The binder covers a mostly helical surface of the flagellar protein FliS, where leucine, valine and alanine side chains form a nonpolar patch, with polar and positively charged residues alongside it and in the adjoining loops. The binder is a 112-residue nanobody, numbered sequentially along its chain rather than by an antibody scheme.

FliS sequence: MSFAHNQAMSAYRTAAAQVPPNVAVVKLYDLAIRSIRLAIVSLGEGKVEDTYIAVNKACQVLRGLTSNLRFSPDNDMADTLKSTYVANMIALHTAFGKPDAARRYAQIAEGLLELRNAWADIAGMPRAKSLLQRSTSNAVRTPL

Starting nanobody: EVQLVESGGGLVQAGGSLRLSCVASGITIRRRIMAWYRQPPGNERDWVATIAGSLQSAADSVKGRFTVSRDNAKNTLYLQMNSLEPEDTATYYCWDHKGDIWGQGTLVTVSS

Folding the sequences together gives this model.
């Protein structure tokens, strides 16, 4: 074990501690995921306009997250997140009206849930269960 | 220099209302993700509510009682607090996510 390795681990812990107000970000992810889930429900009910409105709300959240990224010359995490948010917005729009839209929406929501839980870990918040687990169990919805 | 300055705190009776203001300088708050946090005496800072564009989210403990809004012309974020309870007693802070900038806080005391 090296002194430099221990300093690197200390720097990571310090950076993580300096991001404690991530609750606000996690809650925005929850809003986006909830909107996608509403799109799935609305689609299953044949409510095309409600599906579109729900998809647009999810995209509005992702756009807000994109425009509020903290870019740093020292790391590329914000660049990676920007690419991910943009890809998810495109995927949401591309899925609308397709025969497999509900499955695509579920896959997008699952990917966002993985990111949400990564942020929740940093923020000291509980992890949320996947759509498949929530759908299969039909149990009480897990809050954030 | 970027600054957030909270105001509007004070002493209020339970059941009362207050509106907190957070005036921003050095940044334009339009379309920014901004939030309110509060720190009760002797406790850690807790999330209260977030605004992102026209969308907002609030902690369960204040949902339905507190509303976040902004006035882009005045570059000001607001927290409208209704039906205040003694448990709402705290120093309230405004936070800008992108810049990771905090205000100095404004004290709210809710008496029974």
């Amino acid at each position: 074990m090296s002194f430099a390795h221990n300093q690197a681990m200390s720097a990571y812990r310090t950076a993580a501690a300096q991001v404690p107000p991530n609750v606000a970000v996690v809650k925005l992810y929850d809003l986006a995921i909830r909107s996608i889930r509403l799109a799935i429900v609305s689609l299953g009910e044949g409510k095309v306009e409600d599906t579109y409105i729900a998809v647009n709300k999810a995209c509005q959240v992702l756009r807000g997250l994109t425009s509020n990224l903290r870019f740093s010359p020292d790391n590329d995490m914000a660049d990676t997140l920007k690419s991910t948010y943009v890809a998810n917005m495109i995927a949401l729009h591309t899925a609308f009206g397709k025969p497999d839209a509900a499955r695509r929406y579920a896959q997008i929501a699952e990917g966002l849930l993985e990111l949400r839980n990564a942020w929740a870990d940093i923020a000291g918040m509980p992890r949320a269960k996947s759509l498949l687990q929530r759908s299969t169990s039909n149990a009480v919805r897990t809050p954030l | 220099e970027v600054q957030l300055v909270e105001s509007g705190g004070g002493l209020v009776q339970a059941g009362g209302s207050l509106r907190l203001s957070c005036v921003a300088s050095g940044i334009t708050i339009r379309r920014r993700i901004m939030a309110w946090y509060r720190q009760p005496p002797g406790n850690e800072r807790d999330w209260v509510a977030t605004i992102a564009g026209s969308l907002q989210s609030a902690a369960d403990s204040v949902k339905g009682r507190f509303t976040v809004s902004r006035d882009n012309a005045k570059n000001t974020l607001y927290l409208q607090m209704n039906s205040l309870e003694p448990e709402d007693t705290a120093t309230y802070y405004c936070w800008d996510h992108k810049g990771d900038i905090w205000g100095q806080g404004t004290l709210v005391t809710v008496s029974s």

Every structure and outcome here is a computed prediction, not a laboratory measurement. Each candidate is compared with the parent sequence, meaning the best design so far. Mutations are always in the nanobody, and the residues they contact belong to FliS.

## Candidate 1: Trp95Gln

Problem: Trp95, in the CDR3 loop, rests against FliS Pro21. Is predicted binding enhanced by Trp95Gln?

Solution: No, it is diminished, and the candidate has no reliable pose. Glutamine probably cannot replace the broad ring that this parent sets against the proline.

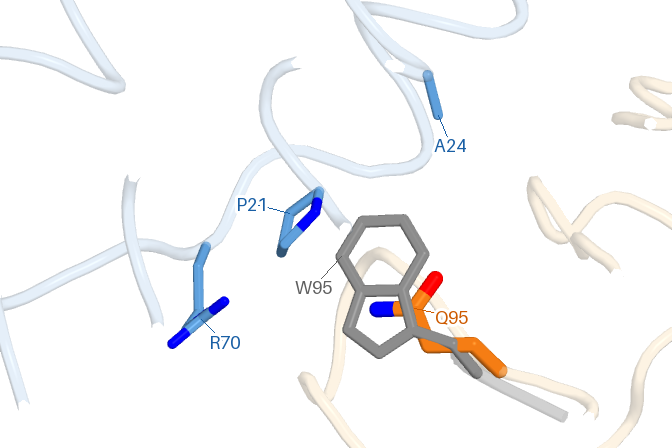
Trp95Gln with FliS Pro21, Ala24 and Arg70, showing the old side chain in gray, the new one in orange and target residues in blue. Dashes in these pictures mark polar contacts in a single prediction; the text goes by what most predictions agree on, which may be fewer bonds.

## Candidate 2: Leu55His

Problem: Leu55 in CDR2 packs against Leu31 and Lys57. Does Leu55His give better predicted affinity than the parent sequence has?

Solution: No, far poorer. The nanobody's placement becomes uncertain, perhaps because a polar ring fits less well than leucine against these hydrocarbon surfaces.

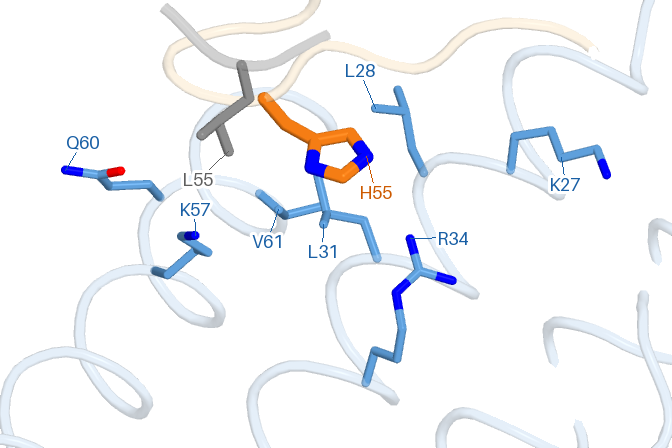
Leu55His laid onto the parent's pose, with FliS Leu31, Lys57, Gln60 and Val61.

## Candidate 3: His97Glu

Problem: His97 in CDR3 touches Val25 and Asn68 and hydrogen-bonds to Arg70 through both backbone and side chain. Does His97Glu weaken or strengthen modelled binding?

Solution: It weakens it greatly, leaving no trustworthy pose. Glutamate might seem a natural partner for Arg70, but burying a charge beside Val25 may cost too much.

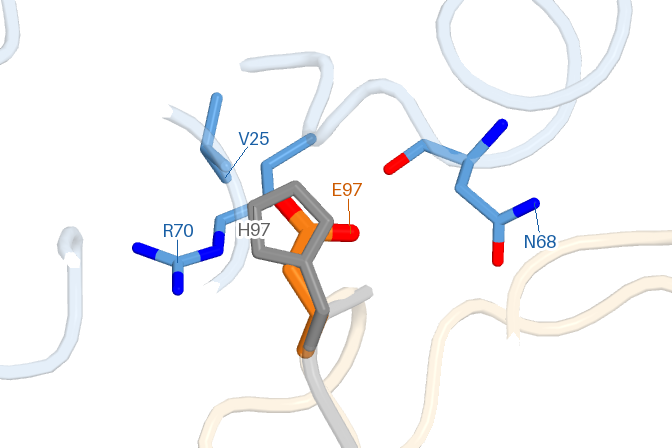
His97Glu laid onto the parent's pose, with FliS Val25, Asn68 and Arg70.

## Candidate 4: Mutations in all three loops

Problem: In CDR1, the backbone of Arg31 hydrogen-bonds to Asn68, which Arg32 only grazes. Ala52 in CDR2 touches Leu28, and His97 meets Val25, Asn68 and Arg70. Is predicted binding enhanced by combining Arg31Tyr, Arg32Lys, Ala52Leu and His97Gly?

Solution: No, it is sharply diminished. With four simultaneous mutations and no dependable structure, none can be singled out for blame.

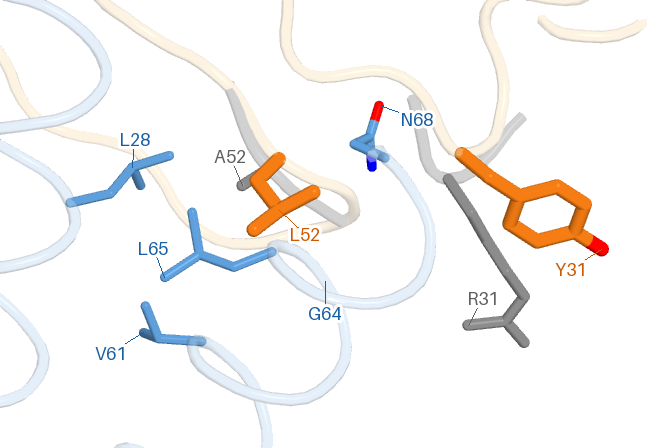
Ala52Leu and Arg31Tyr with FliS Leu28, Val61, Gly64, Leu65 and Asn68.

## Candidate 5: Arg32Gln

Problem: Arg32 makes only glancing contact with Asn68. Does Arg32Gln give the nanobody better predicted affinity?

Solution: No, poorer, and the pose is uncertain. So marginal a contact does not explain the loss.

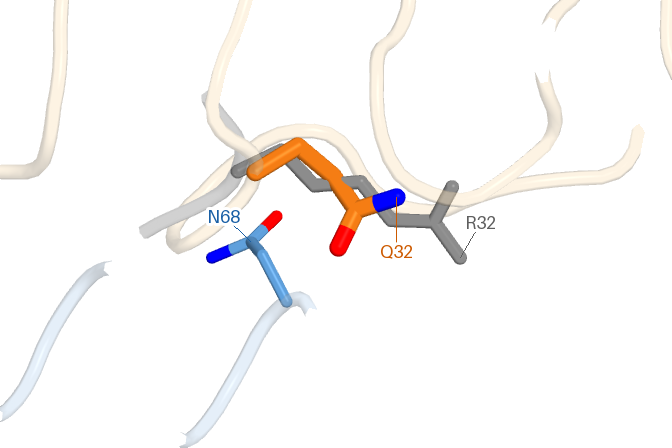
Arg32Gln with FliS Asn68.

## Candidate 6: Mutations in CDR1 and CDR3

Problem: Arg31 and Arg32 sit by Asn68, while His97 hydrogen-bonds to Arg70 and Asp100 forms a salt bridge with it. Do Arg31Gly, Arg32Lys, His97Tyr and Asp100Asn together weaken or strengthen computed binding?

Solution: They weaken it severely, and no clear arrangement emerges. Neutralizing Asp100 or crowding position 97 could contribute, but the effects cannot be separated.

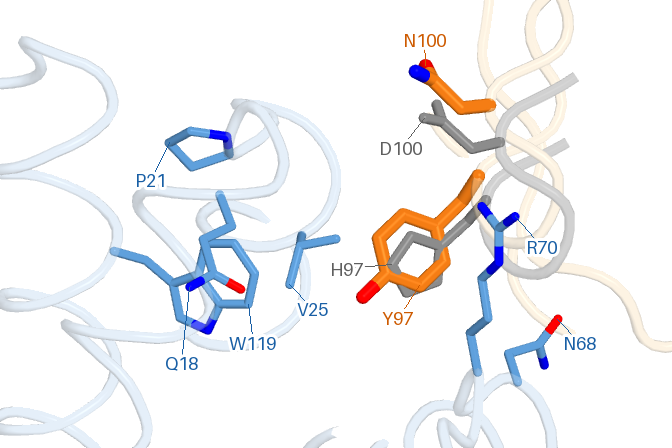
His97Tyr and Asp100Asn with FliS Pro21, Val25, Asn68 and Arg70.

## Candidate 7: His97Gln

Problem: The parent is still the starting nanobody, with His97 contacting Val25, Asn68 and Arg70. Is predicted binding enhanced by His97Gln?

Solution: Yes, it is enhanced, and this becomes the parent sequence. Gln97 keeps only the Val25 contact, and the nanobody's Asp100 stops packing against Arg70. Lost contacts do not explain a gain, though a flexible, neutral side chain may fit more easily than the ring.

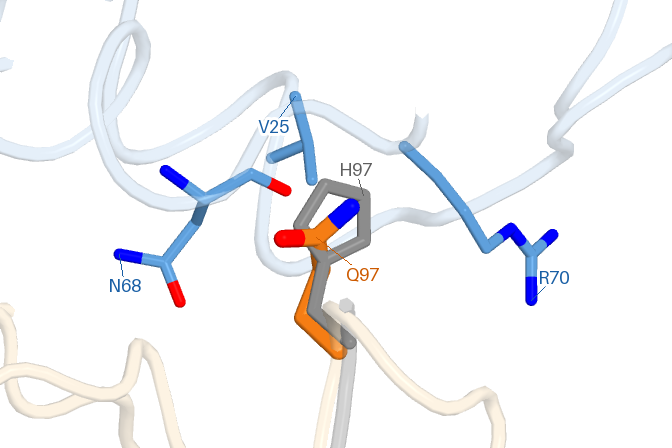
His97Gln with FliS Val25, Asn68 and Arg70.

## Candidate 8: Ala52Leu

Problem: The methyl group of Ala52 reaches only Leu28. Does Ala52Leu give better predicted affinity than the new parent has?

Solution: Yes, better, and the mutation is carried forward. Leu52 retains Leu28 and adds Val61 and Gly64, probably filling nonpolar space that alanine leaves open. Its presence in candidate 4 shows that a losing combination can contain a useful mutation.

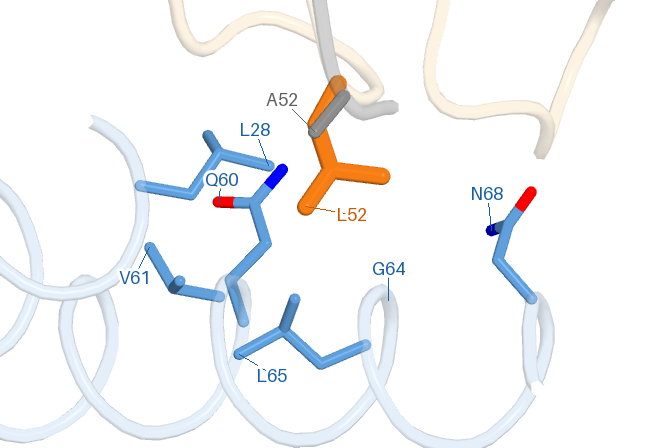
Ala52Leu with FliS Leu28, Val61 and Gly64.

## Candidate 9: Thr50Asp

Problem: Thr50 in CDR2 lies against Ala24 and Leu28. Does Thr50Asp weaken or strengthen modelled binding?

Solution: It weakens it greatly, and the nanobody cannot be placed with confidence. Aspartate would probably have to shed water against nonpolar residues that offer its charge no partner.

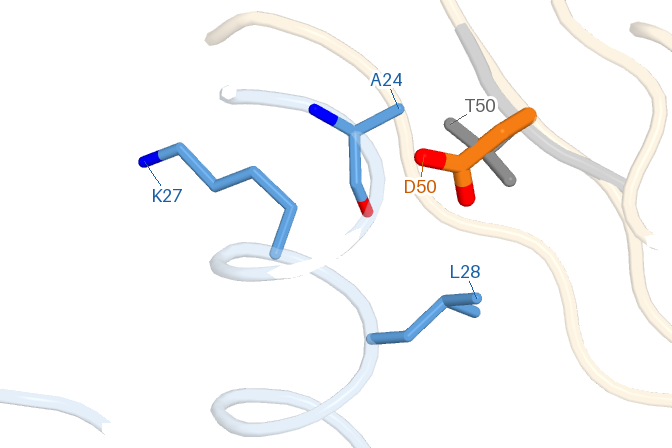
Thr50Asp laid onto the parent's pose, with FliS Ala24, Lys27 and Leu28.

## Candidate 10: Positions 31, 32, 95 and 99

Problem: Arg31 bonds to Asn68 through its backbone, Arg32 brushes the same residue, Trp95 now rests on Asn22, and Gly99 scarcely reaches Arg70. Is predicted binding enhanced by combining Arg31His, Arg32Asp, Trp95Gln and Gly99Phe?

Solution: Yes, it is enhanced, and all four enter the parent sequence. His31 and Asp32 preserve the earlier contacts, Gln95 has no stable partner, and Phe99 packs against Arg70. Elsewhere in the nanobody, Tyr37 gains packing with Val23 and Lys98 with Arg70, while Ile33 loses Leu65 and Trp47 loses Ala24.

An aromatic ring against arginine is a plausible benefit, but no mutation can take the credit alone. Trp95Gln, harmful in candidate 1, may be tolerated here or simply outweighed.

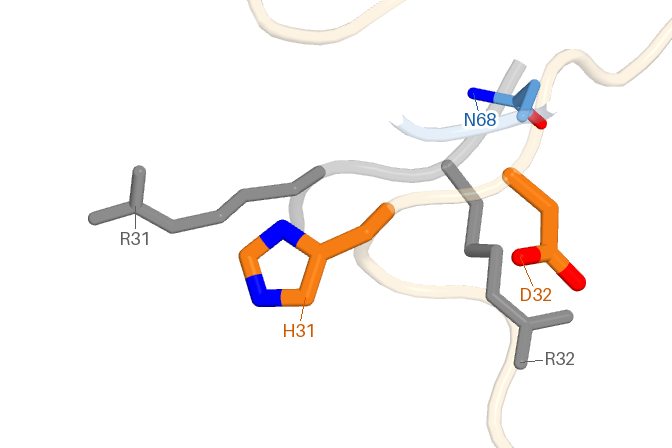
Arg31His and Arg32Asp with FliS Asn68.

## Candidate 11: Gln97Gly

Problem: In this parent, Gln97 touches Asn22, Ala24 and Val25. Does Gln97Gly give better predicted affinity?

Solution: Yes, better, and it is kept. The side-chain packing gives way to a hydrogen bond between the Gly97 backbone and Asn22. Glycine may let the loop settle closer to FliS, consistent with the earlier benefit of removing histidine's ring.

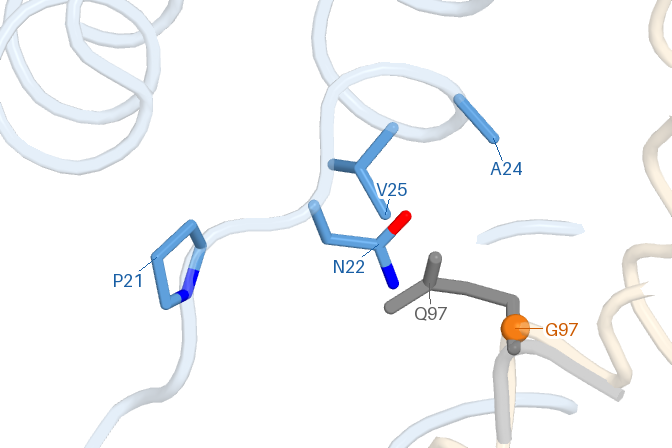
Gln97Gly with FliS Pro21, Asn22, Ala24 and Val25.

## Candidate 12: Leu52Ile

Problem: Leu52 now sits against Leu28 and Gly64. Does Leu52Ile weaken or strengthen computed binding?

Solution: Neither; it holds about steady, so the parent keeps leucine. Ile52 touches the same residues, suggesting that either shape fills the space. A new hydrogen bond from nanobody Ser57 to FliS Arg34 brings no evident advantage.

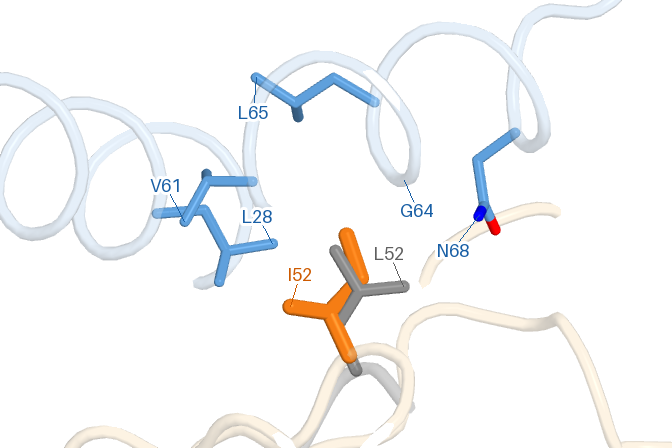
Leu52Ile with FliS Leu28, Val61 and Gly64.

## Candidate 13: Gln95Thr

Problem: Gln95 only skims Asn22 and Ala24. Is predicted binding enhanced by Gln95Thr?

Solution: No, it is greatly diminished, with no reliable pose. Those faint contacts do not account for the drop. Threonine branches close to the backbone and might disturb the base of CDR3.

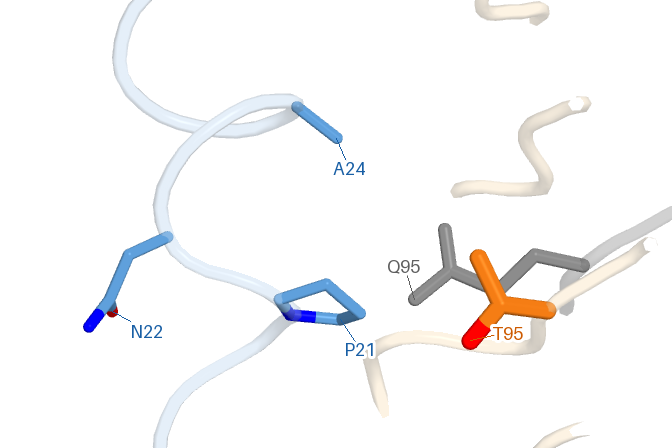
Gln95Thr with FliS Pro21, Asn22 and Ala24.

## Candidate 14: Leu55His in a different parent

Problem: Leu55 now contacts Lys57, Gln60 and Val61. Does Leu55His give better predicted affinity in this setting?

Solution: No, far poorer again. His55 touches Leu31, Lys57 and Val61 and hydrogen-bonds to Gln60, but the nanobody's Tyr37 loses its packing with Val23, as does Lys98 with Arg70. The new bond apparently cannot compensate for replacing leucine's nonpolar fit and disturbing contacts elsewhere.

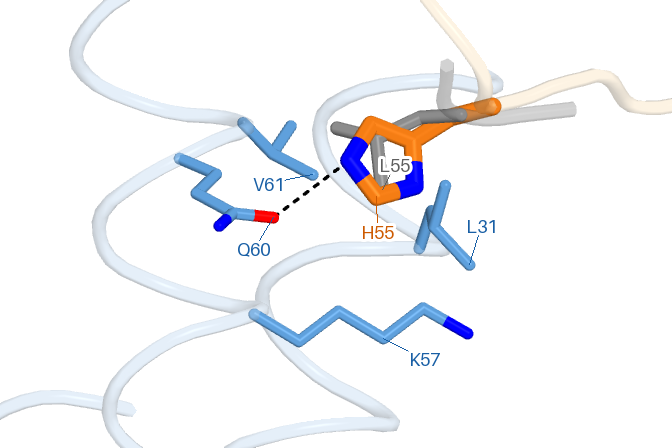
Leu55His with FliS Leu31, Lys57, Gln60 and Val61.

## Candidate 15: Ile33Leu

Problem: Ile33 in CDR1 packs against Leu28 and Asn68, and its backbone hydrogen-bonds to Asn68. Does Ile33Leu weaken or strengthen modelled binding?

Solution: It weakens it, so isoleucine stays. Leu33 keeps Leu28 and the hydrogen bond but trades packing against Asn68 for Ala24 and Val25. The two side chains are equal in size, so isoleucine's shape probably suits this site better.

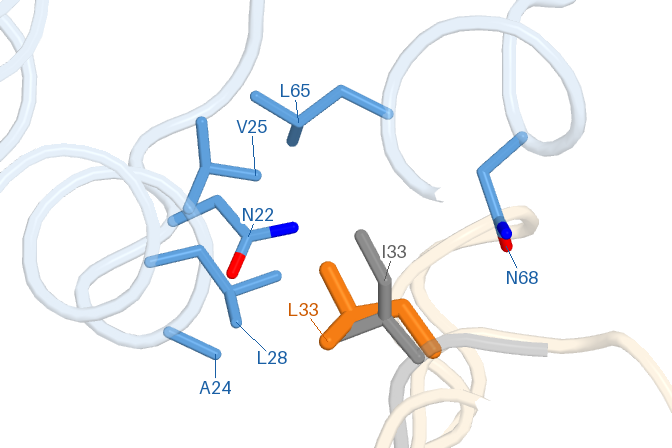
Ile33Leu with FliS Ala24, Val25, Leu28 and Asn68.

## What FliS wants from a binder

The best design is candidate 11, predicted to bind far better than the starting nanobody. It carries Arg31His, Arg32Asp, Ala52Leu, Trp95Gln, His97Gly and Gly99Phe.

Final nanobody: EVQLVESGGGLVQAGGSLRLSCVASGITIRHDIMAWYRQPPGNERDWVATILGSLQSAADSVKGRFTVSRDNAKNTLYLQMNSLEPEDTATYYCQDGKFDIWGQGTLVTVSS

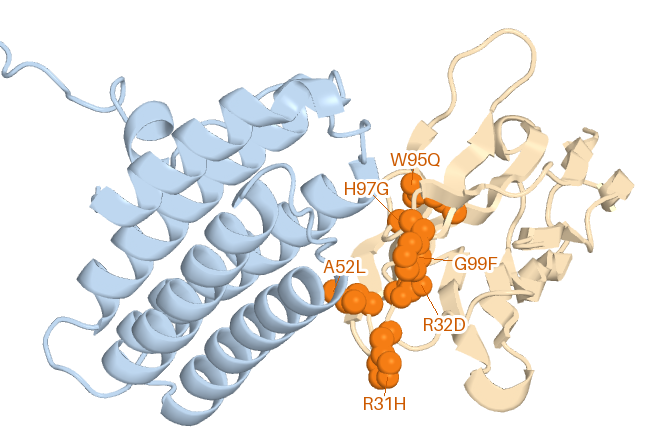
The final complex, with FliS in pale blue, the nanobody in pale orange and side chains that differ from the start as orange spheres.

The predictions favor uncharged, well-fitted side chains around FliS Leu28: isoleucine at nanobody position 33, threonine at 50, and leucine or isoleucine at 52. The nanobody's Leu55 extends this packing to FliS Lys57, Gln60 and Val61. Its framework aromatics Tyr37 and Trp47, never varied here, cover FliS Val23.

Toward the edges, the favored design uses backbone hydrogen bonds, from nanobody positions 31 and 33 to FliS Asn68 and from a glycine at 97 to FliS Asn22. The nanobody's Lys98 bonds to the backbone of FliS Ser67 and joins Phe99 against FliS Arg70, although the phenylalanine is never tested alone.

The predictions argue against aspartate at nanobody position 50, glutamate at 97, histidine at 55, threonine at 95 and leucine at 33. Overall, they favor close nonpolar packing on the helices and a small, neutral residue at 97.